Side-chain preferences of a nanobody against a four-helix bundle protein

The nanobody covers a largely helical surface of a four-helix bundle protein from Chloroflexales, where aliphatic side chains lie among charged and polar ones. All structures and binding effects described here are computed, not measured.

The target sequence, which may be one domain of the protein, is: MTPFEQQLMERLEDYALRIIAVYNALPDYPASGHQVAQVLGKQLLRSGTSVGANYAEAIRSHSLADKAARQQICIKELEETAYWLRLLVKADLIAALRLESLLAETSELTAIFVASVCKLKNET

The starting nanobody, numbered sequentially rather than by an antibody scheme, is: QVQLVESGGGLVQAGGSLRLSCVVSGSISSDDLMGWYRQAPGKQRELVAAITGKGNTFYVDSVKGRFTISKDNAKKTVYLQMNSLKPEDTADYFCNLRNAITGEGEVWGQGTQVTVSS

Computed backbone of the complex, before any changes:
Amino acid sequence: MTPFEQQLMERLEDYALRIIAVYNALPDYPASGHQVAQVLGKQLLRSGTSVGANYAEAIRSHSLADKAARQQICIKELEETAYWLRLLVKADLIAALRLESLLAETSELTAIFVASVCKLKNET
Amino acid sequence: QVQLVESGGGLVQAGGSLRLSCVVSGSISSDDLMGWYRQAPGKQRELVAAITGKGNTFYVDSVKGRFTISKDNAKKTVYLQMNSLKPEDTADYFCNLRNAITGEGEVWGQGTQVTVSS
């Protein structure tokens, strides 16, 4: 594992912990909106924590094509996570200010994987 | 002002166990994330385990099933129970606290050395 890969894995683990923290901050029973928050929160947890899991698989892959395919999945999971984060704000289940830096990180991670996939496809 | 003090490190044979403690002085918010990190010589500091204010836990793959993070809110203490220790677990172990969502207010402890001999 290269230093870049190690740093990115650690960044994705931190990202996953921030996603878990968002879930824990959502309204819970008996607060208004808790049923919607539970449904949307579970979708957020799945997509947000799947990014690092798919990148770990990409690192262990034997082929450039599989590395690229796994990182494409990372992109899809990040885009879905951004959607759930924005929806939670629009549904008034968490304040926009609390998610500002996490949404910025989501966008930055997406850009990193887009660039990585592009490089991998040029090498094949 | 929050301060973290680790203890419980030492020398242990492979296959052995150690329990690390991290005592927090100052205020802890329910929004805070506490975690254990480690740094081996010549390597970058890496996450080992984390626990949220609500008690949700996270582990890196290399320690799953061997390490358990827990906390005692009354004592303001976070623990790391380390079982089935391997030479690869040899490192300085650091306690960390920060806001779970934003990362603000990050504080590190001074660390405690764990050495696992073969």

The binder initially rests against target Glu13, Leu17, Ala21 and Val22, with hydrogen bonds to Arg18 and Asn24 and salt bridges to Asp14 and Arg98. Each mutant is built from, and compared with, the working design, meaning the best so far. Substituted residues always belong to the binder.

The first mutant has tyrosine in place of binder Arg98, which pairs with target Asp14, and aspartate in place of Ala100, which grazes target Arg18 and Ala21. Predicted affinity decreases sharply, and no reliable complex emerges. Losing the salt bridge while adding an acid nearby may be costly, but the two effects cannot be separated.

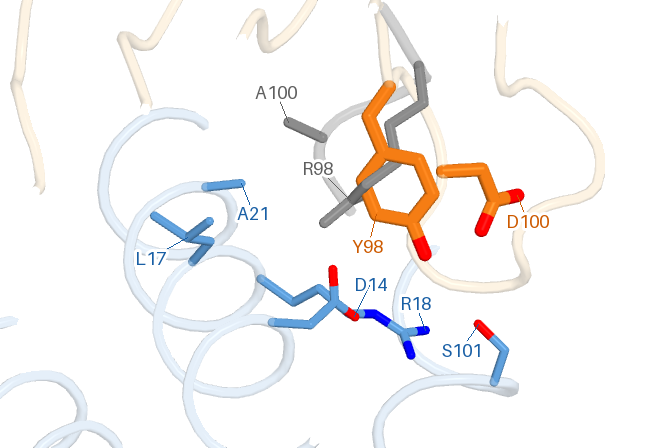
Tyr98 and Asp100, laid onto the earlier pose near target Asp14, Leu17, Arg18 and Ala21, with old side chains gray, new ones orange and target residues blue. Throughout, dashed lines are the polar contacts of just the one model drawn; the discussion ignores those that don't recur across predictions.

Phenylalanine in place of Ala100 is then tried alone, again removing a light contact with target Arg18 and Ala21. The calculation strongly disfavors it and finds no dependable binding mode. The ring may not fit with the surrounding loop as it stands.

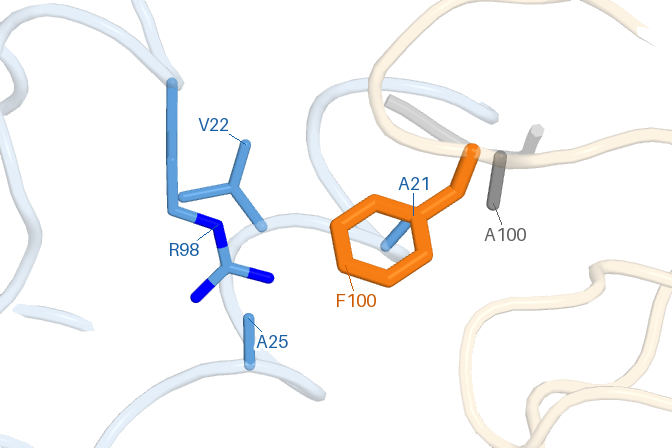
Phenylalanine at binder position 100, with target Ala21, Val22, Ala25 and Arg98.

In CDR2, threonine in place of Asn56 changes a residue that hydrogen-bonds to target Asn24. The modelled interface improves, and this becomes the working design. Threonine keeps the bond and also packs against target Ile20, probably because it offers both a hydroxyl and a methyl group where polar and nonpolar surfaces meet.

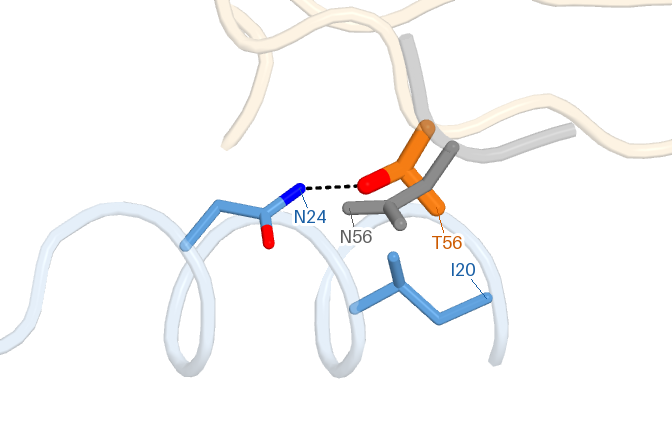
Threonine at binder position 56, with target Ile20 and Asn24.

Another mutant carries leucine in place of Phe58, which lies against target Leu17, and lysine in place of binder Arg98, which pairs with target Asp14 close to the like-charged Arg18. By the model, it is far less likely to bind. Its placement is uncertain, suggesting that preserving hydrophobicity and charge is not enough, and that shape matters at one or both sites.

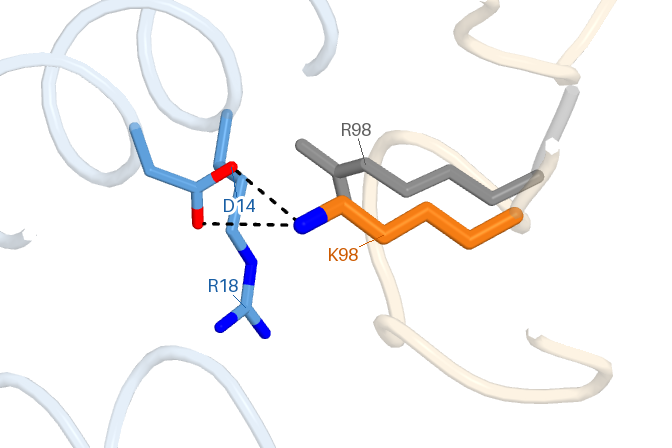
Lysine at binder position 98, with target Asp14 and Arg18.

Next come serine in place of Thr52, leucine in place of Ile101 and threonine in place of Glu104. Thr52 hydrogen-bonds to target Asn24, while Glu104 has no stable partner. Ile101 packs against target Ala21, Val22 and Arg98 and bonds through its backbone to Arg18. Predicted binding is greatly reduced, and without a trustworthy complex the contacts offer no explanation.

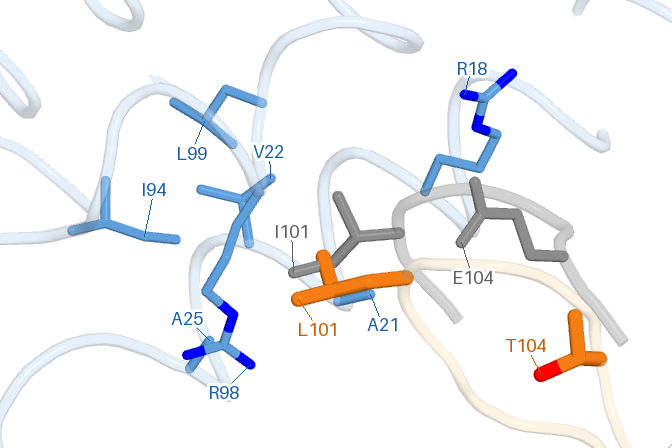
Leu101 and Thr104 of the binder, with target Arg18, Ala21, Val22, Ile94 and Arg98.

Methionine in place of Leu33 and leucine in place of Phe58 alter residues that both rest on target Leu17. They come with histidine in place of Thr102, which skims target Arg18, Arg98 and Ser101. The modelled interface deteriorates badly, leaving no settled orientation. Disturbed packing around Leu17 is a plausible cause.

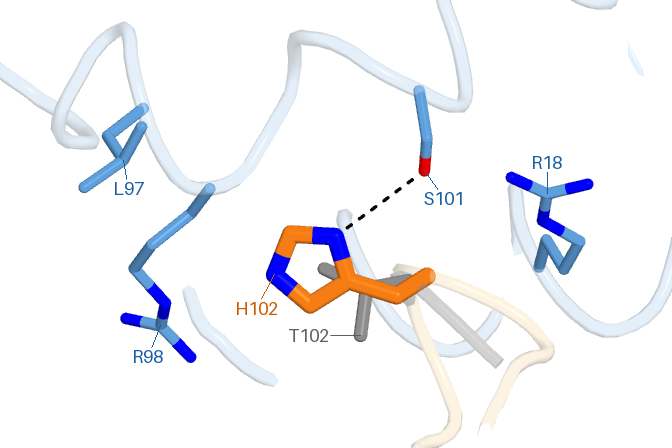
Histidine at binder position 102, with target Arg18, Leu97, Arg98 and Ser101.

Leucine in place of Ile101, the residue over target Ala21, Val22 and Arg98, is now paired with arginine in place of Gly103, which has no lasting contact. Predicted affinity increases, and both are carried forward. Leu101 keeps the backbone bond to target Arg18 and packs against Val22, Arg98 and Leu99. Arg103 lies along target Asp14 and Arg18 and forms a salt bridge with Asp14. Together these contacts may outweigh the loss of the hydrogen bonds from Thr52 and Thr56 to target Asn24.

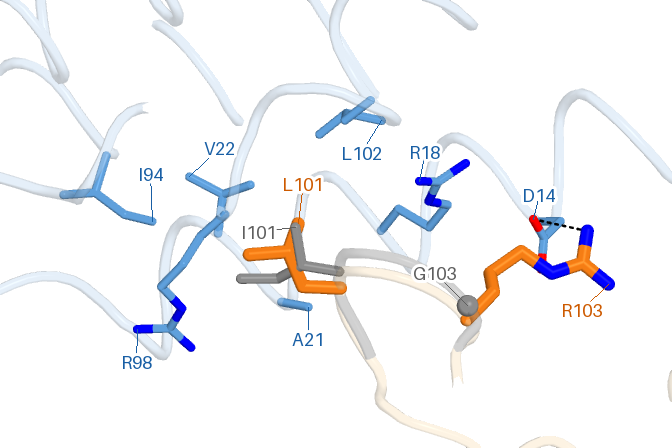
Leu101 and Arg103 of the binder, with target Asp14, Arg18, Val22 and Arg98.

A further mutant combines isoleucine in place of Gly53, which lacks a steady partner, with phenylalanine in place of Ala100, at the edge of target Arg18 and Ala21. It is heavily disfavored by the calculation. The binder shifts, with Phe100 against target Leu17 and Arg18 and Ile53 only brushing Asn24. Binder Leu47 and Phe58 gain packing, but Leu101 and Arg103 lose some, and Arg103 approaches the positive charge of target Arg18. That repulsion, or the loss of glycine's flexibility, might contribute.

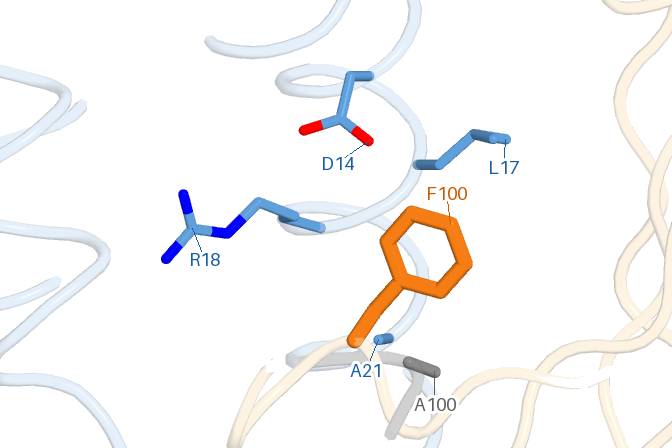
Phenylalanine at binder position 100, with target Asp14, Leu17, Arg18 and Ala21.

Glutamate in place of Asp31, here only just touching target Arg98, accompanies tyrosine in place of Arg103, which contacts target Asp14 and Arg18. Predicted binding drops steeply, and the model cannot place the binder with confidence. Tyrosine cannot reproduce the salt bridge to Asp14, which may account for part of the loss.

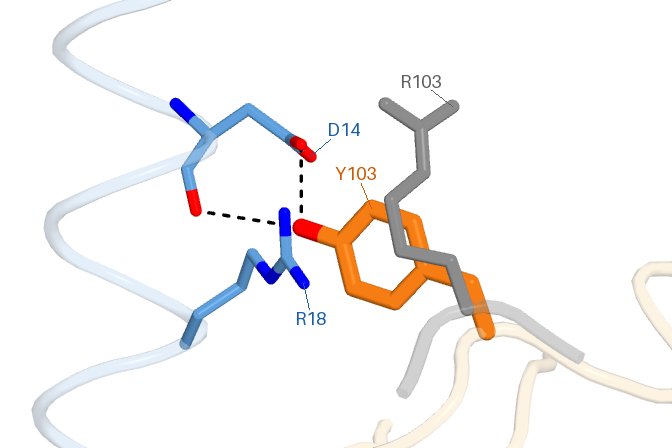
Tyrosine at binder position 103, with target Asp14 and Arg18.

Isoleucine in place of Gly53 and phenylalanine in place of Ala100 return, joined by isoleucine in place of Leu33. Of the old residues, only Leu33 packs firmly, against target Leu17. This mutant is much less likely to bind, by the model. No credible complex is obtained, so the new branching at position 33 apparently does not rescue the other pair.

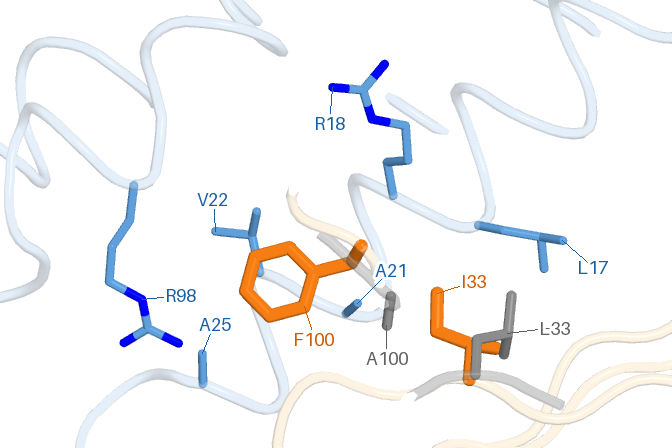
Ile33 and Phe100 of the binder, with target Leu17, Arg18, Ala21 and Val22.

Phenylalanine in place of Ala100 is also combined with serine in place of Thr52 and serine in place of Gly105. Ala100 grazes target Arg18 and Ala21, Thr52 now scarcely reaches Asn24, and Gly105 has no steady contact. The modelled interface improves greatly, and all three enter the working design.

The binder shifts so that Phe100 packs against target Leu17 and Arg18, and Ser52 against Asn24, while Ser105 remains without a partner. Leu33 extends its packing to target Ile20 and Ala21, and Ser30 gains a backbone bond to Asn24, although Leu101 loses its hold on Arg18, Arg98 and Leu99. Phe100 makes the same contacts in the disfavored mutant with Ile53, so the ring alone does not explain the gain. It seems to need compatible surroundings, perhaps small residues in CDR2.

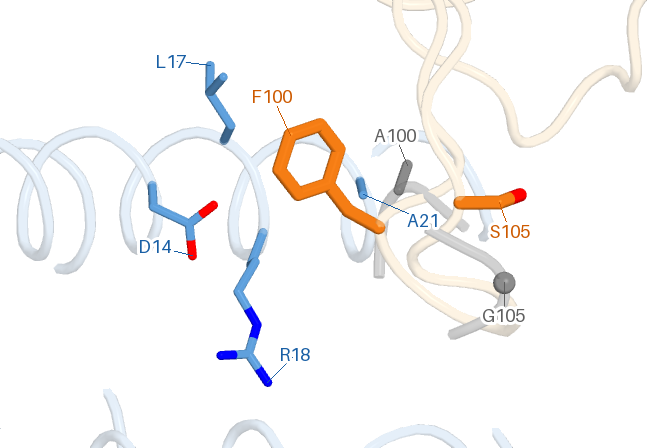
Phe100 and Ser105 of the binder, with target Asp14, Leu17, Arg18 and Ala21.

Arginine in place of Leu33 replaces the side chain now covering target Leu17, Ile20 and Ala21. Predicted affinity decreases substantially, with no convincing complex. This isolated substitution suggests that the nonpolar patch cannot accommodate a long, charged group.

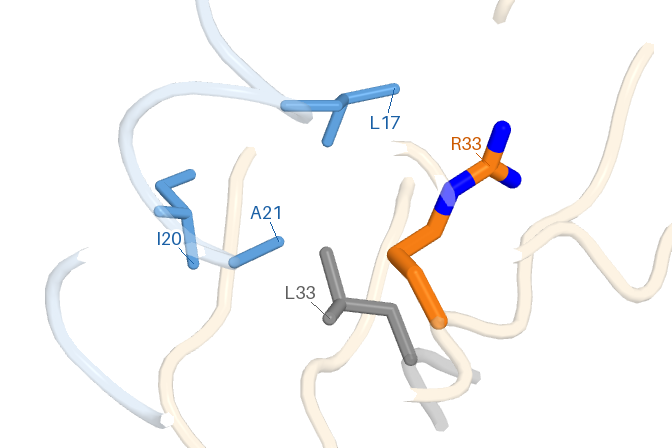
Arginine at binder position 33, with target Leu17, Ile20 and Ala21.

Asparagine in place of Leu33, over the same patch, is tested with aspartate in place of Thr57, which lightly touches target Ile20. Predicted binding is markedly reduced. Asn33 hardly reaches target Leu17 and Ala21, and Asp57 stays peripheral. A new salt bridge between binder Lys54 and target Asp28 apparently cannot compensate for the lost hydrophobic packing.

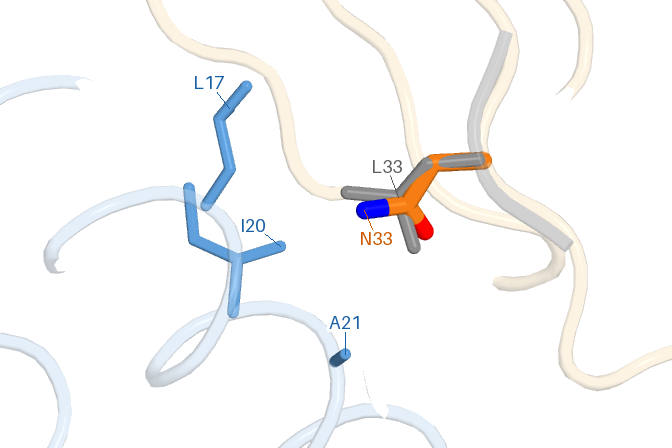
Asparagine at binder position 33, with target Leu17, Ile20 and Ala21.

Tryptophan in place of Asp31 removes what is at this stage a salt bridge to target Arg98, and tryptophan in place of Phe100 enlarges the ring on target Leu17 and Arg18. The calculation favors the pair, which is retained. Trp31 spreads across target Ala21, Val22, Ala25, Ile94 and Arg98, while Trp100 spans Asp14, Leu17, Arg18 and Ala21. Leu101 trades target Val22 for Arg98. The broad rings probably bury enough surface to offset the lost ion pair, though their separate contributions are unknown.

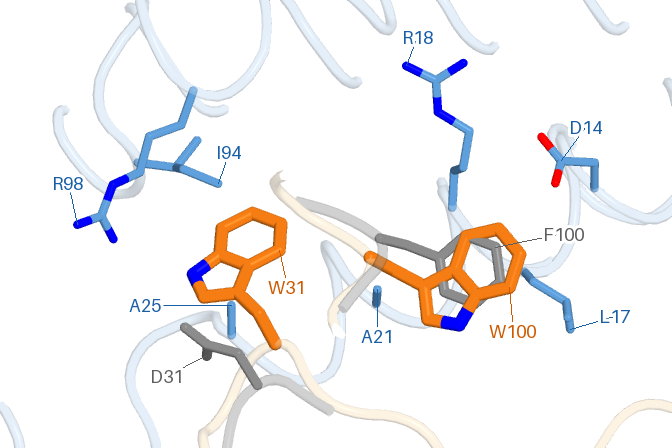
Trp31 and Trp100 of the binder, with target Asp14, Leu17, Arg18, Ala21, Ala25, Ile94 and Arg98.

Phenylalanine in place of Leu33, on target Leu17, Ile20 and Ala21, is introduced with valine in place of Thr57, at the margin of Ile20. The modelled interface deteriorates severely, and the binder's position becomes uncertain. Both residues are nonpolar, so the difficulty may be one of fit, with too little room for a ring at position 33.

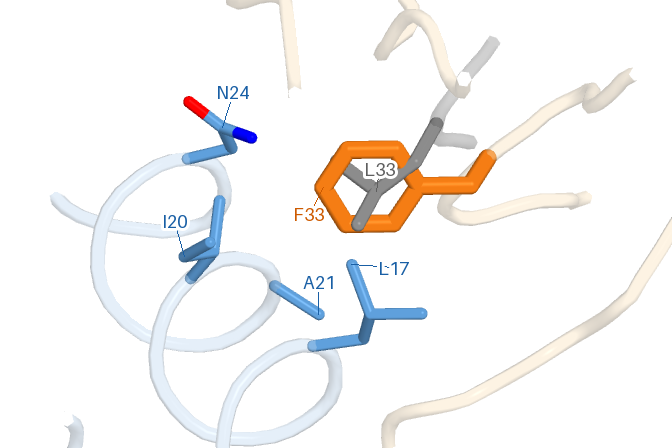
Phenylalanine at binder position 33, with target Leu17, Ile20, Ala21 and Asn24.

The best design overall carries Trp31, Ser52, Thr56, Trp100, Leu101, Arg103 and Ser105. Its interface is confidently modelled, and the calculation favors it far above the start. Its sequence is: QVQLVESGGGLVQAGGSLRLSCVVSGSISSWDLMGWYRQAPGKQRELVAAISGKGTTFYVDSVKGRFTISKDNAKKTVYLQMNSLKPEDTADYFCNLRNWLTRESEVWGQGTQVTVSS

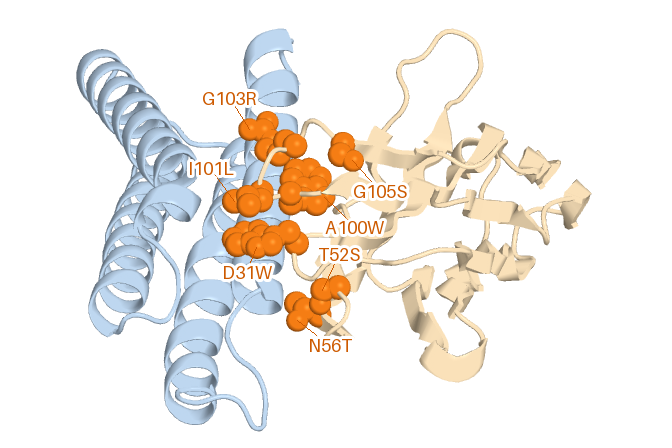
The whole final complex, with the target pale blue, the binder pale orange and side chains that differ from the start as orange spheres.

The predictions favor close nonpolar coverage of target Leu17, Ile20 and Ala21, supplied by binder Leu33, Phe58 and Thr56 with help from Leu47 and Ala50. Around this core they favor tryptophan at position 31, reaching target Val22 and Ile94, and at position 100, lying across Leu17 and Arg18, although a ring there pays off only in a compatible setting. Target Asn24 suits small neighbors such as Ser52 and Gly53, and backbone hydrogen bonds from Ser30, Gly53 and Lys54. Leucine at 101 and arginine at 103 are favored together, though Arg103 ultimately packs against the like-charged target Arg18 without its earlier salt bridge.

The clearest thing to avoid is a charged, polar or aromatic replacement for Leu33. Every mutant altering binder Gly53, Thr57, Phe58 or Arg98 is also disfavored, but always alongside other substitutions, so the predicted case for keeping those residues is less certain.